# Substitutions in a minibinder against a Gimesia immunity protein 63 domain

An arginine ringed by acidic side chains of the binder was the most distinctive residue of the site. It belonged to the target, an immunity protein 63 domain-containing protein from Gimesia, possibly represented here by a single domain. No experiment stands behind the structures or binding outcomes that follow; all were computed.

Target sequence: MIDYENLAKICNEEFEPIKNKYGFEDFYPCGTKYTPKAFAKNETTGILFEYEMRENCISEFLYRLPEGDFEPTRKDGTRINSNEFYDILDLLSLRNSTESDSNNSTGFIDESLNKTINSYLEITLRHAEDILCGDFSVFAELKKIVIARAKKYGVQLRRT

Starting binder sequence: MELSDEELKDELMKIFVKKIKEFLKKSGDDGKSVDSAIDALDSPLDDIELTTHDKRIIRIAKRIIRYLKYLFKYLDEE

Folding the sequences together gives this model.
Amino acid sequence: MIDYENLAKICNEEFEPIKNKYGFEDFYPCGTKYTPKAFAKNETTGILFEYEMRENCISEFLYRLPEGDFEPTRKDGTRINSNEFYDILDLLSLRNSTESDSNNSTGFIDESLNKTINSYLEITLRHAEDILCGDFSVFAELKKIVIARAKKYGVQLRRT
Amino acid sequence: MELSDEELKDELMKIFVKKIKEFLKKSGDDGKSVDSAIDALDSPLDDIELTTHDKRIIRIAKRIIRYLKYLFKYLDEE
Repeated sequence: MIDYENLAKICNEEFEPIKNKYGFEDFYPCGTKYTPKAFAKNETTGILFEYEMRENCISEFLYRLPEGDFEPTRKDGTRINSNEFYDILDLLSLRNSTESDSNNSTGFIDESLNKTINSYLEITLRHAEDILCGDFSVFAELKKIVIARAKKYGVQLRRT
Repeated sequence: MELSDEELKDELMKIFVKKIKEFLKKSGDDGKSVDSAIDALDSPLDDIELTTHDKRIIRIAKRIIRYLKYLFKYLDEE
């Protein structure tokens, strides 16, 4: 069973190359008791891992940080709303269309949490260096992908 | 006749979105919270797990839920 303290520990173990090369602080556990999360940041960029218990799946999100302190969740573990984050798998789809089949299995814990997080490390190192360094120019393309998906399936939340 | 993975994903996505809209409609205006929308995803997954033994279909449904959870978090205003 994955809890958020174990998730943060494994993220720190597997993402050590990212922390050293790009100046990230240690991942700290956060989230709710039902949705473990781990978050780390540098001056410009946050990395959030979320465990979805029902799906047995890990997601990685990349955040553009506002100025000052930023935490992706409140004290009670609920999410703080932001439009400045994207799923790493959308980035992978944009930058590596030839590996779409492996994309379909990424994030699911088929063997171990360590291997799942390590597969995210490989994608992050290969494709996300600009984002890790604070260059968010690609976010415009990622926004187009997300908005197009919402339009295709008619998804919207009623907020005014 | 067997659907491709992409065709099955599109069909399941349409079903899930329809069920979520029905759930949020019943919740009224206060049904705007991201957590309520995410919780609504459990019902269609339960329905599929109860009605099929096909691991391929269940895996695709779980991917759809992952995408919808992300989409709801992203479209949450502010």

The arginine, target R54, paired with D42, D46 and E49 on helix 2 of the 78-residue binder. Helix 1 lay against target K152 to V155, while helix 3 crossed the target's strands near F61 and F85. Each mutant was made from, and compared with, the best design so far, termed the template.

## K21→Y and R63→L

Engineered into the starting design, K21→Y and R63→L tightened predicted binding. On helix 1, K21 had hydrogen-bonded to the backbone of target G154, and the tyrosine reached that of Q156 instead. On helix 3, R63 had rested against target N104 and F108, and leucine kept only F108, a suitable partner for a nonpolar side chain. Either substitution could have supplied the gain, and both entered the template.

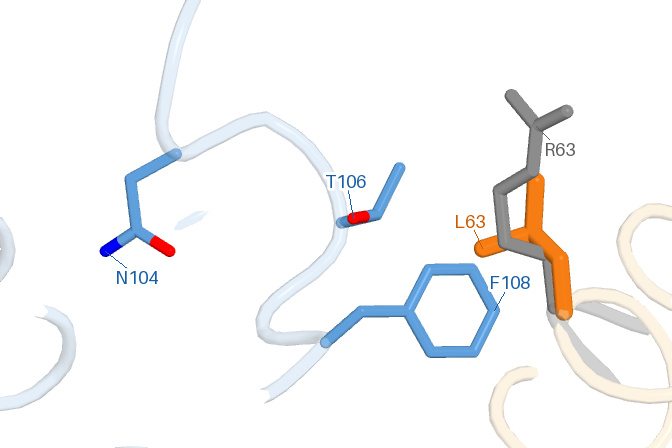
Binder R63→L near target N104, T106 and F108, with the old side chain gray, the new one orange and target residues blue. Each close-up shows one of several predicted models, with close polar atoms joined by dashes; the description keeps to bonds found in a majority of the models.

## S33→R, Y70→K and E77→L

The combination of S33→R, Y70→K and E77→L impaired modelled binding and was dropped. Y70, on helix 3, had lain among target F61, F85, Y86, D87 and V146. Lysine formed a salt bridge with D87 but left F85, Y86 and V146, probably a poor exchange in so aromatic a pocket. Binder R33, on helix 2, found no stable partner, while L77, in the terminal loop, gained contact with target N81 and R159.

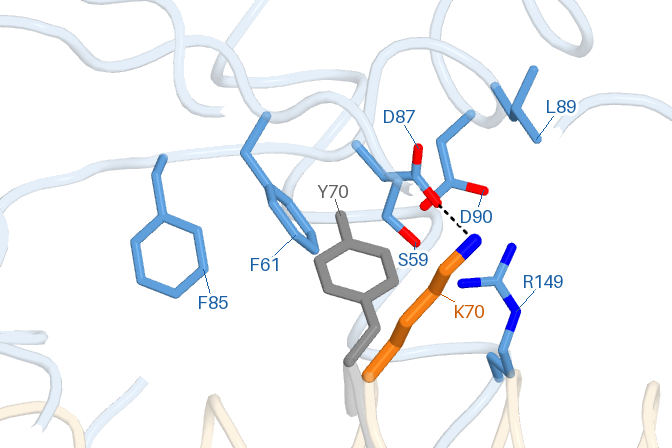
Binder Y70→K among target F61, F85, D87 and neighbouring residues.

## V17→T, Y21→F and D42→Y

Upon V17→T, Y21→F and D42→Y, the complex was predicted to form less readily, so the template stood. On helix 1, the more polar threonine gave up most of valine's packing against target Y153 and V155. Phenylalanine, lacking tyrosine's hydroxyl, lost the bond to the target Q156 backbone. On helix 2, Y42 traded the salt bridge with target R54 for packing against R54 and E55 and a hydrogen bond to E55. Any of these changes could have contributed.

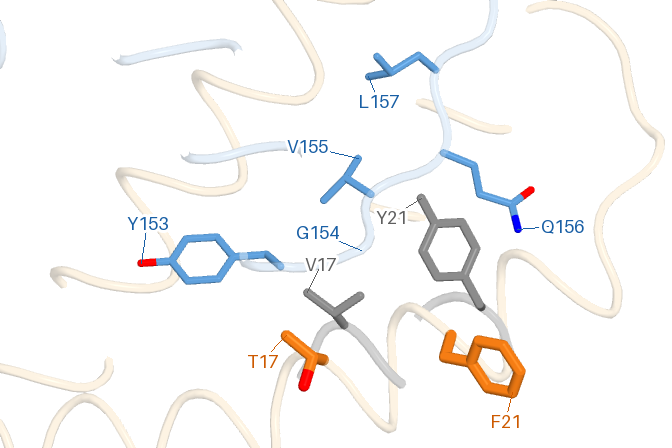
Binder Y21→F and V17→T beside target residues Y153 to L157.

## D30→K, R59→K and D76→L

The prediction for D30→K, R59→K and D76→L was a loss of binding, and none was kept. On helix 3, K59 still lay against target F108 but lacked arginine's salt bridge with D110, perhaps because lysine has less reach. In the terminal loop, leucine could not replace the ion pair between D76 and target R79. Binder loop position 30 had no lasting target contact in either form.

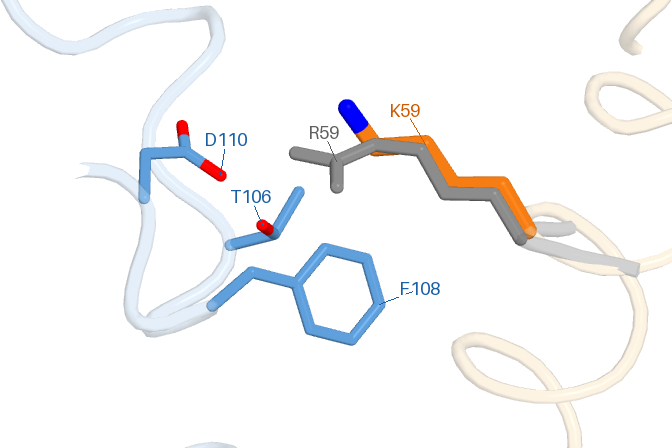
Binder R59→K near target T106, F108 and D110.

## I65→V

Introduced alone, I65→V strengthened predicted binding and passed into the template. This helix 3 position touched target E55 both before and after losing a methylene group, so the contacts did not explain the gain.

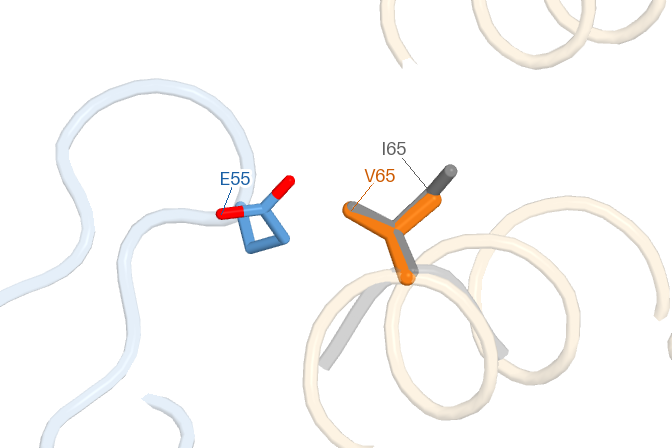
Binder I65→V beside target E55.

## G31→E, L75→F and E78→D

Together, G31→E, L75→F and E78→D improved computed binding, and all were carried forward. Just beyond helix 3, L75 had touched only target V155, whereas phenylalanine settled among Y86, V146, I147 and L157. Fuller occupation of this hydrophobic pocket was the likeliest cause, although it was not tested separately. Binder E31, on helix 2, stayed clear of the target, and D78, at the chain's end, only grazed it.

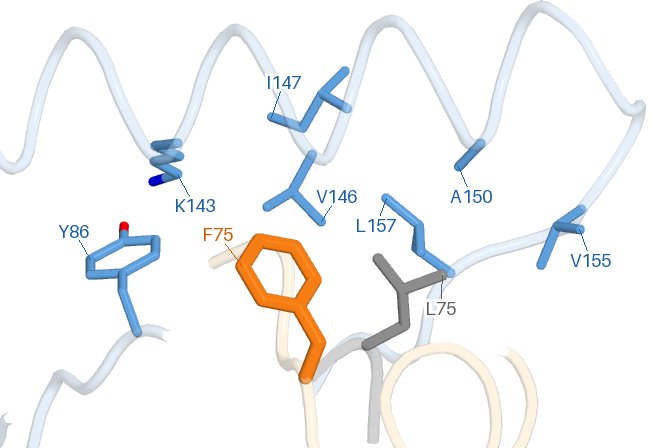
Binder L75→F among target Y86, V146, I147, L157 and nearby residues.

## Y74→L

With Y74→L, the modelled complex formed far less readily, and tyrosine was retained. At the end of helix 3, its ring had lain against target R79 and F85. Leucine kept F85 and reached V146 but lost R79, suggesting that a flat aromatic face suited the arginine better than a branched aliphatic group.

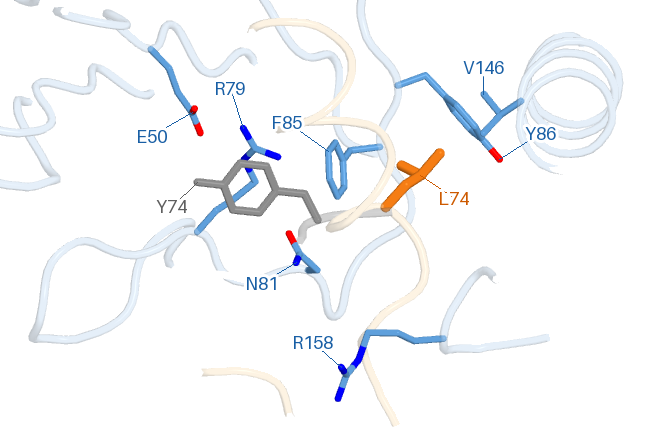
Binder Y74→L near target R79, F85, V146 and surrounding residues.

## R66→K, D76→L and E77→P

For R66→K, D76→L and E77→P, the computed result was weaker binding, leaving the template unchanged. On helix 3, lysine exchanged arginine's hydrogen bond to target S59 for one to the T106 backbone. In the terminal loop, E77 had by now acquired a salt bridge with target R159, hydrogen bonds to K143 and R158, and packing against I147 and L157. Proline merely rested on R158, as did binder L76. The loosened loop was a plausible cause, though not an isolated one.

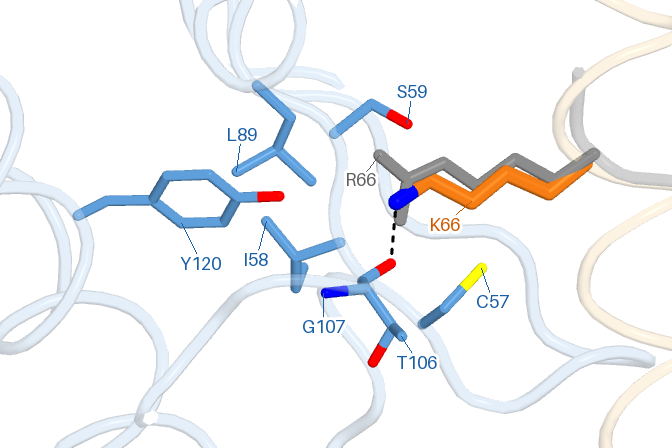
Binder R66→K near target C57, S59, T106 and their neighbours.

## D10→A, M13→K and L71→N

Built into the template, D10→A, M13→K and L71→N greatly loosened predicted binding and were discarded. On helix 1, D10 had paired with target K152 and hydrogen-bonded to Y153, against which M13 also lay. On helix 3, L71 had covered target V155. The mutant could not be placed reliably on the target, so its contacts were unknown. Removing a charge pair while making hydrophobic positions polar may have undermined this whole edge of the interface.

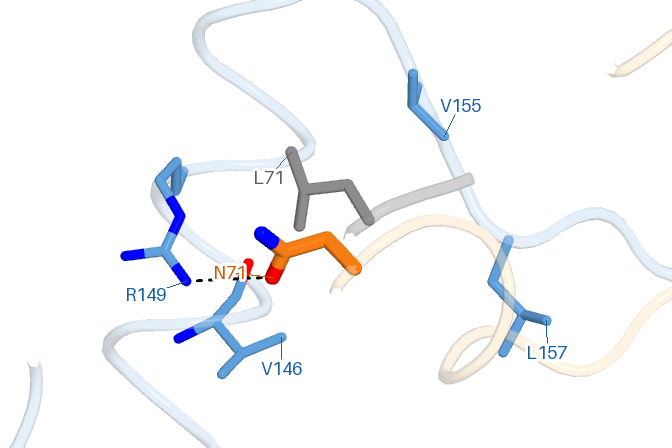
Binder L71→N with target V146, R149, V155 and L157.

## D76→L and E77→P

The pair D76→L and E77→P, this time with R66 intact, impaired predicted binding and was not adopted. Proline again replaced the glutamate's network with packing on target R158, while L76, like the aspartate before it, only skimmed the target. The loop substitutions therefore sufficed for a loss without R66→K, but their separate shares remained unresolved.

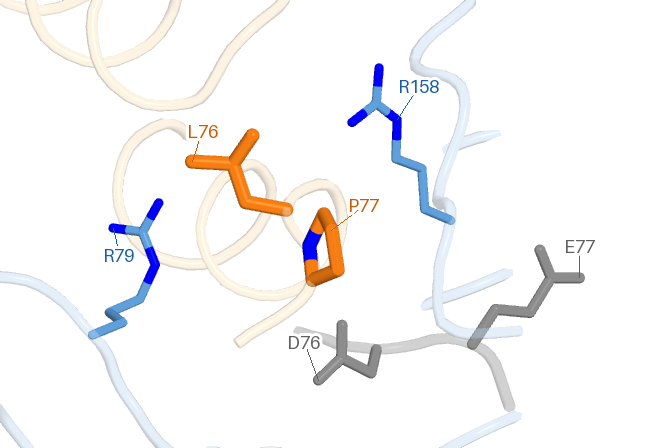
Binder D76→L and E77→P near target R79 and R158, with the old binder laid onto the new pose.

## K14→H, K62→E and E77→L

Upon K14→H, K62→E and E77→L, the complex was expected to form much less readily, and the template was kept. H14 on helix 1 still touched target Y153, and E62 on helix 3 still touched target E55 and F108. However, E62 placed a negative charge beside E55, which may have been repulsive. Binder L77 lost the glutamate's entire network and the pose shifted, making the loss hard to assign.

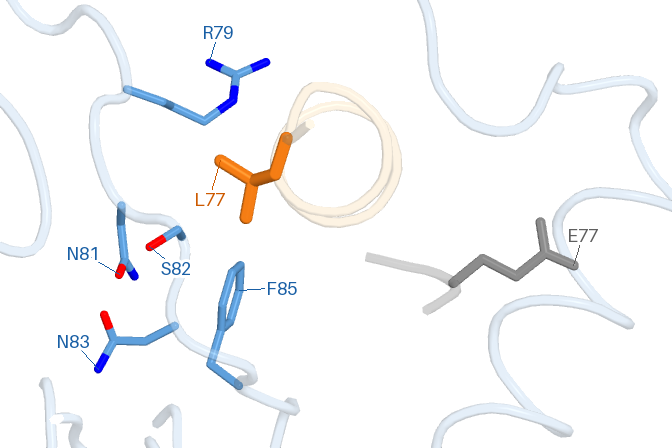
Binder E77→L with target R79, N81 and F85, the old binder laid onto the new pose.

## T51→A, I64→A and E77→P

The prediction for T51→A, I64→A and E77→P was a gain in binding, and this mutant became the template. Neither position 51 on helix 2 nor position 64 on helix 3 touched the target steadily, before or after. Proline here preserved the backbone hydrogen bond to target K143 and contact with L157, while binder R66 gained target L89 and Y120. The salt bridge from position 77 to target R159 was thus dispensable in this setting. Retaining D76 may have mattered, or the alanines may have acted through the binder's own fold.

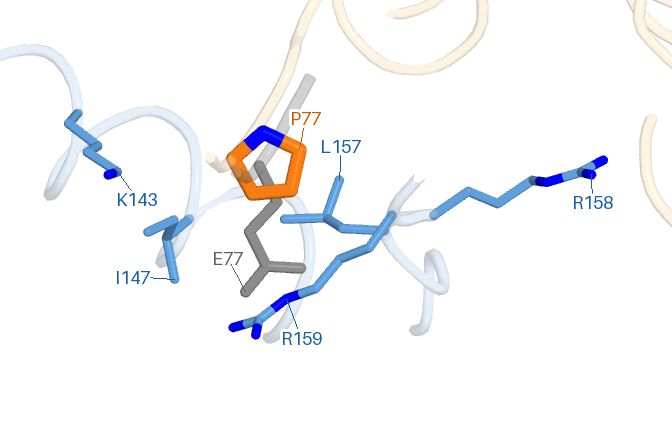
Binder E77→P near target K143, I147 and L157 to R159.

## K14→I, I38→T and R66→K

Placed in the new template, K14→I, I38→T and R66→K weakened modelled binding and were set aside. Binder K66 kept its links to target S59, D87 and T106 but lost L89 and Y120, consistent with lysine being shorter and offering fewer hydrogen-bond donors. On helix 1, I14 all but lost target Y153, and position 38 on helix 2 remained outside the interface. The pose also moved, further obscuring the cause.

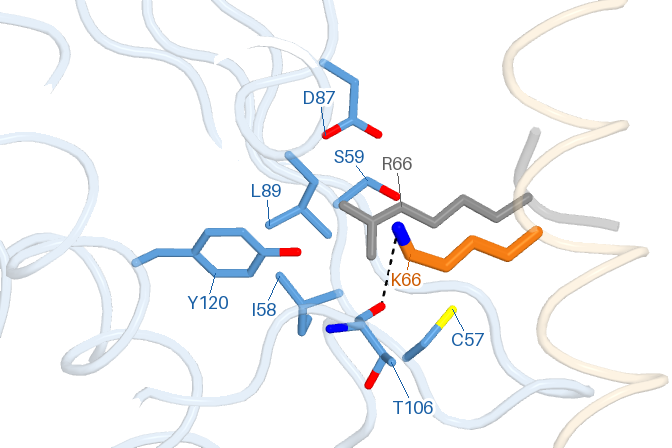
Binder R66→K among target S59, D87, L89, T106 and Y120.

## Y74→L

Tested on this later template, Y74→L severely impaired predicted binding and was rejected. The tyrosine had now hydrogen-bonded to target E50 and lain against F61, R79 and F85, whereas leucine touched only F85 and V146. A large loss from the same lone substitution in two backgrounds suggested that hydrophobicity was insufficient here without the ring, its hydroxyl, or both.

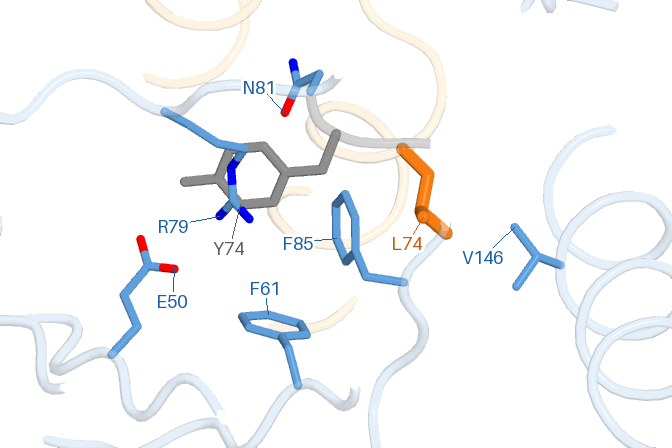
Binder Y74→L near target E50, F61, R79, F85 and V146.

## K69→F and L71→E

After K69→F and L71→E, both on helix 3, the computed complex formed far less readily, and neither was kept. Phenylalanine forfeited lysine's salt bridge with target E52 and scarcely met that residue. Glutamate left the nonpolar patch of target A150, V155 and L157 to pair with R149. The new ion pair apparently could not offset these losses.

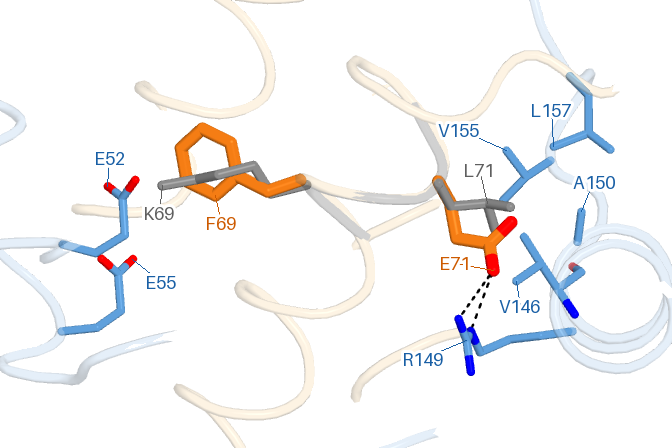
Binder L71→E and K69→F with target E52, R149, A150, V155 and L157.

## D5→R and Y67→W

The computed outcome of D5→R and Y67→W was a large loss of binding, so the template stood. On helix 1, arginine removed the like-charge encounter between D5 and target D101 but found no partner. On helix 3, tryptophan kept target R149 and exchanged L89 for D87. The pose shifted, and binder D10 lost its hydrogen bond to target Y153. The larger ring may have displaced the binder, although the substitutions were not separated.

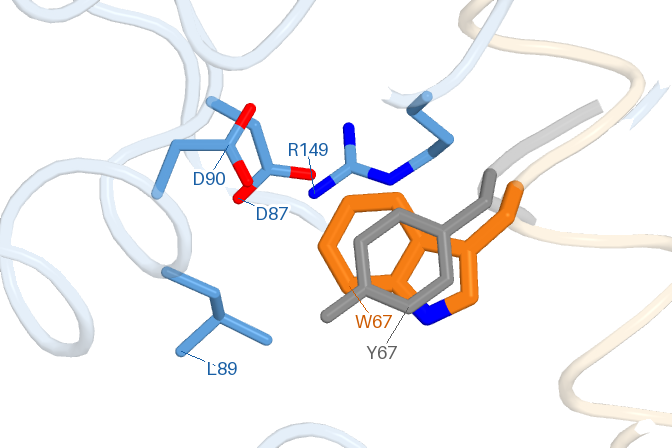
Binder Y67→W among target D87, L89, D90 and R149.

## The resulting design

The best design carried K21→Y, G31→E, T51→A, R63→L, I64→A, I65→V, L75→F, E77→P and E78→D. It was predicted to bind far better than the starting design, with a confidently modelled interface.

Final binder sequence: MELSDEELKDELMKIFVKKIYEFLKKSGDDEKSVDSAIDALDSPLDDIELATHDKRIIRIAKLAVRYLKYLFKYFDPD

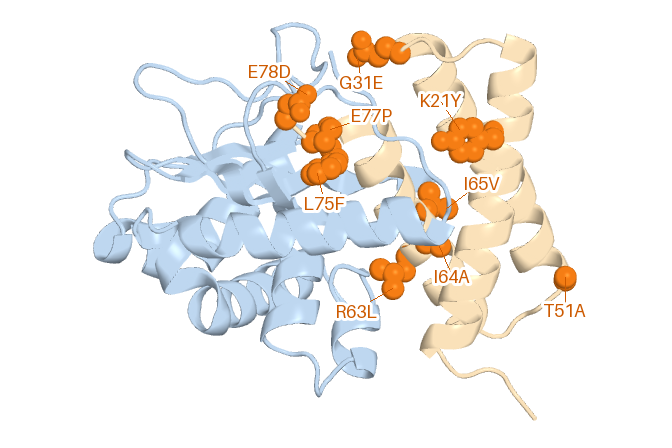
The whole final complex, with the target pale blue, the binder pale orange and side chains that differ from the start as orange spheres.

## What the target wants from a binder

The predictions favored an aromatic core at the end of helix 3: binder Y70 against target F61, F85 and Y86, Y74 against target E50, R79 and F85, and F75 in the pocket lined by target Y86, V146, I147 and L157. Beside it, they favored nonpolar side chains at binder positions 13, 17 and 71, covering target Y153 and V155, and tyrosine at 21, reaching the target Q156 backbone.

Around this core, the preferred models matched charges. Binder D10 met target K152, and the helix 2 acids met target R54. Binder R59, R66 and K69 met target D110, D87 and E52, respectively.

The substitution most clearly to avoid was Y74→L. Less certainly, because they were tested only in combination, the predictions disfavored polar residues at binder position 71, lysine at 59, 66 or 70, an acid at 62, tryptophan at 67 and leucine at 76. Proline at 77 appeared in both stronger and weaker predicted binders, so its value was best judged together with the rest of the sequence.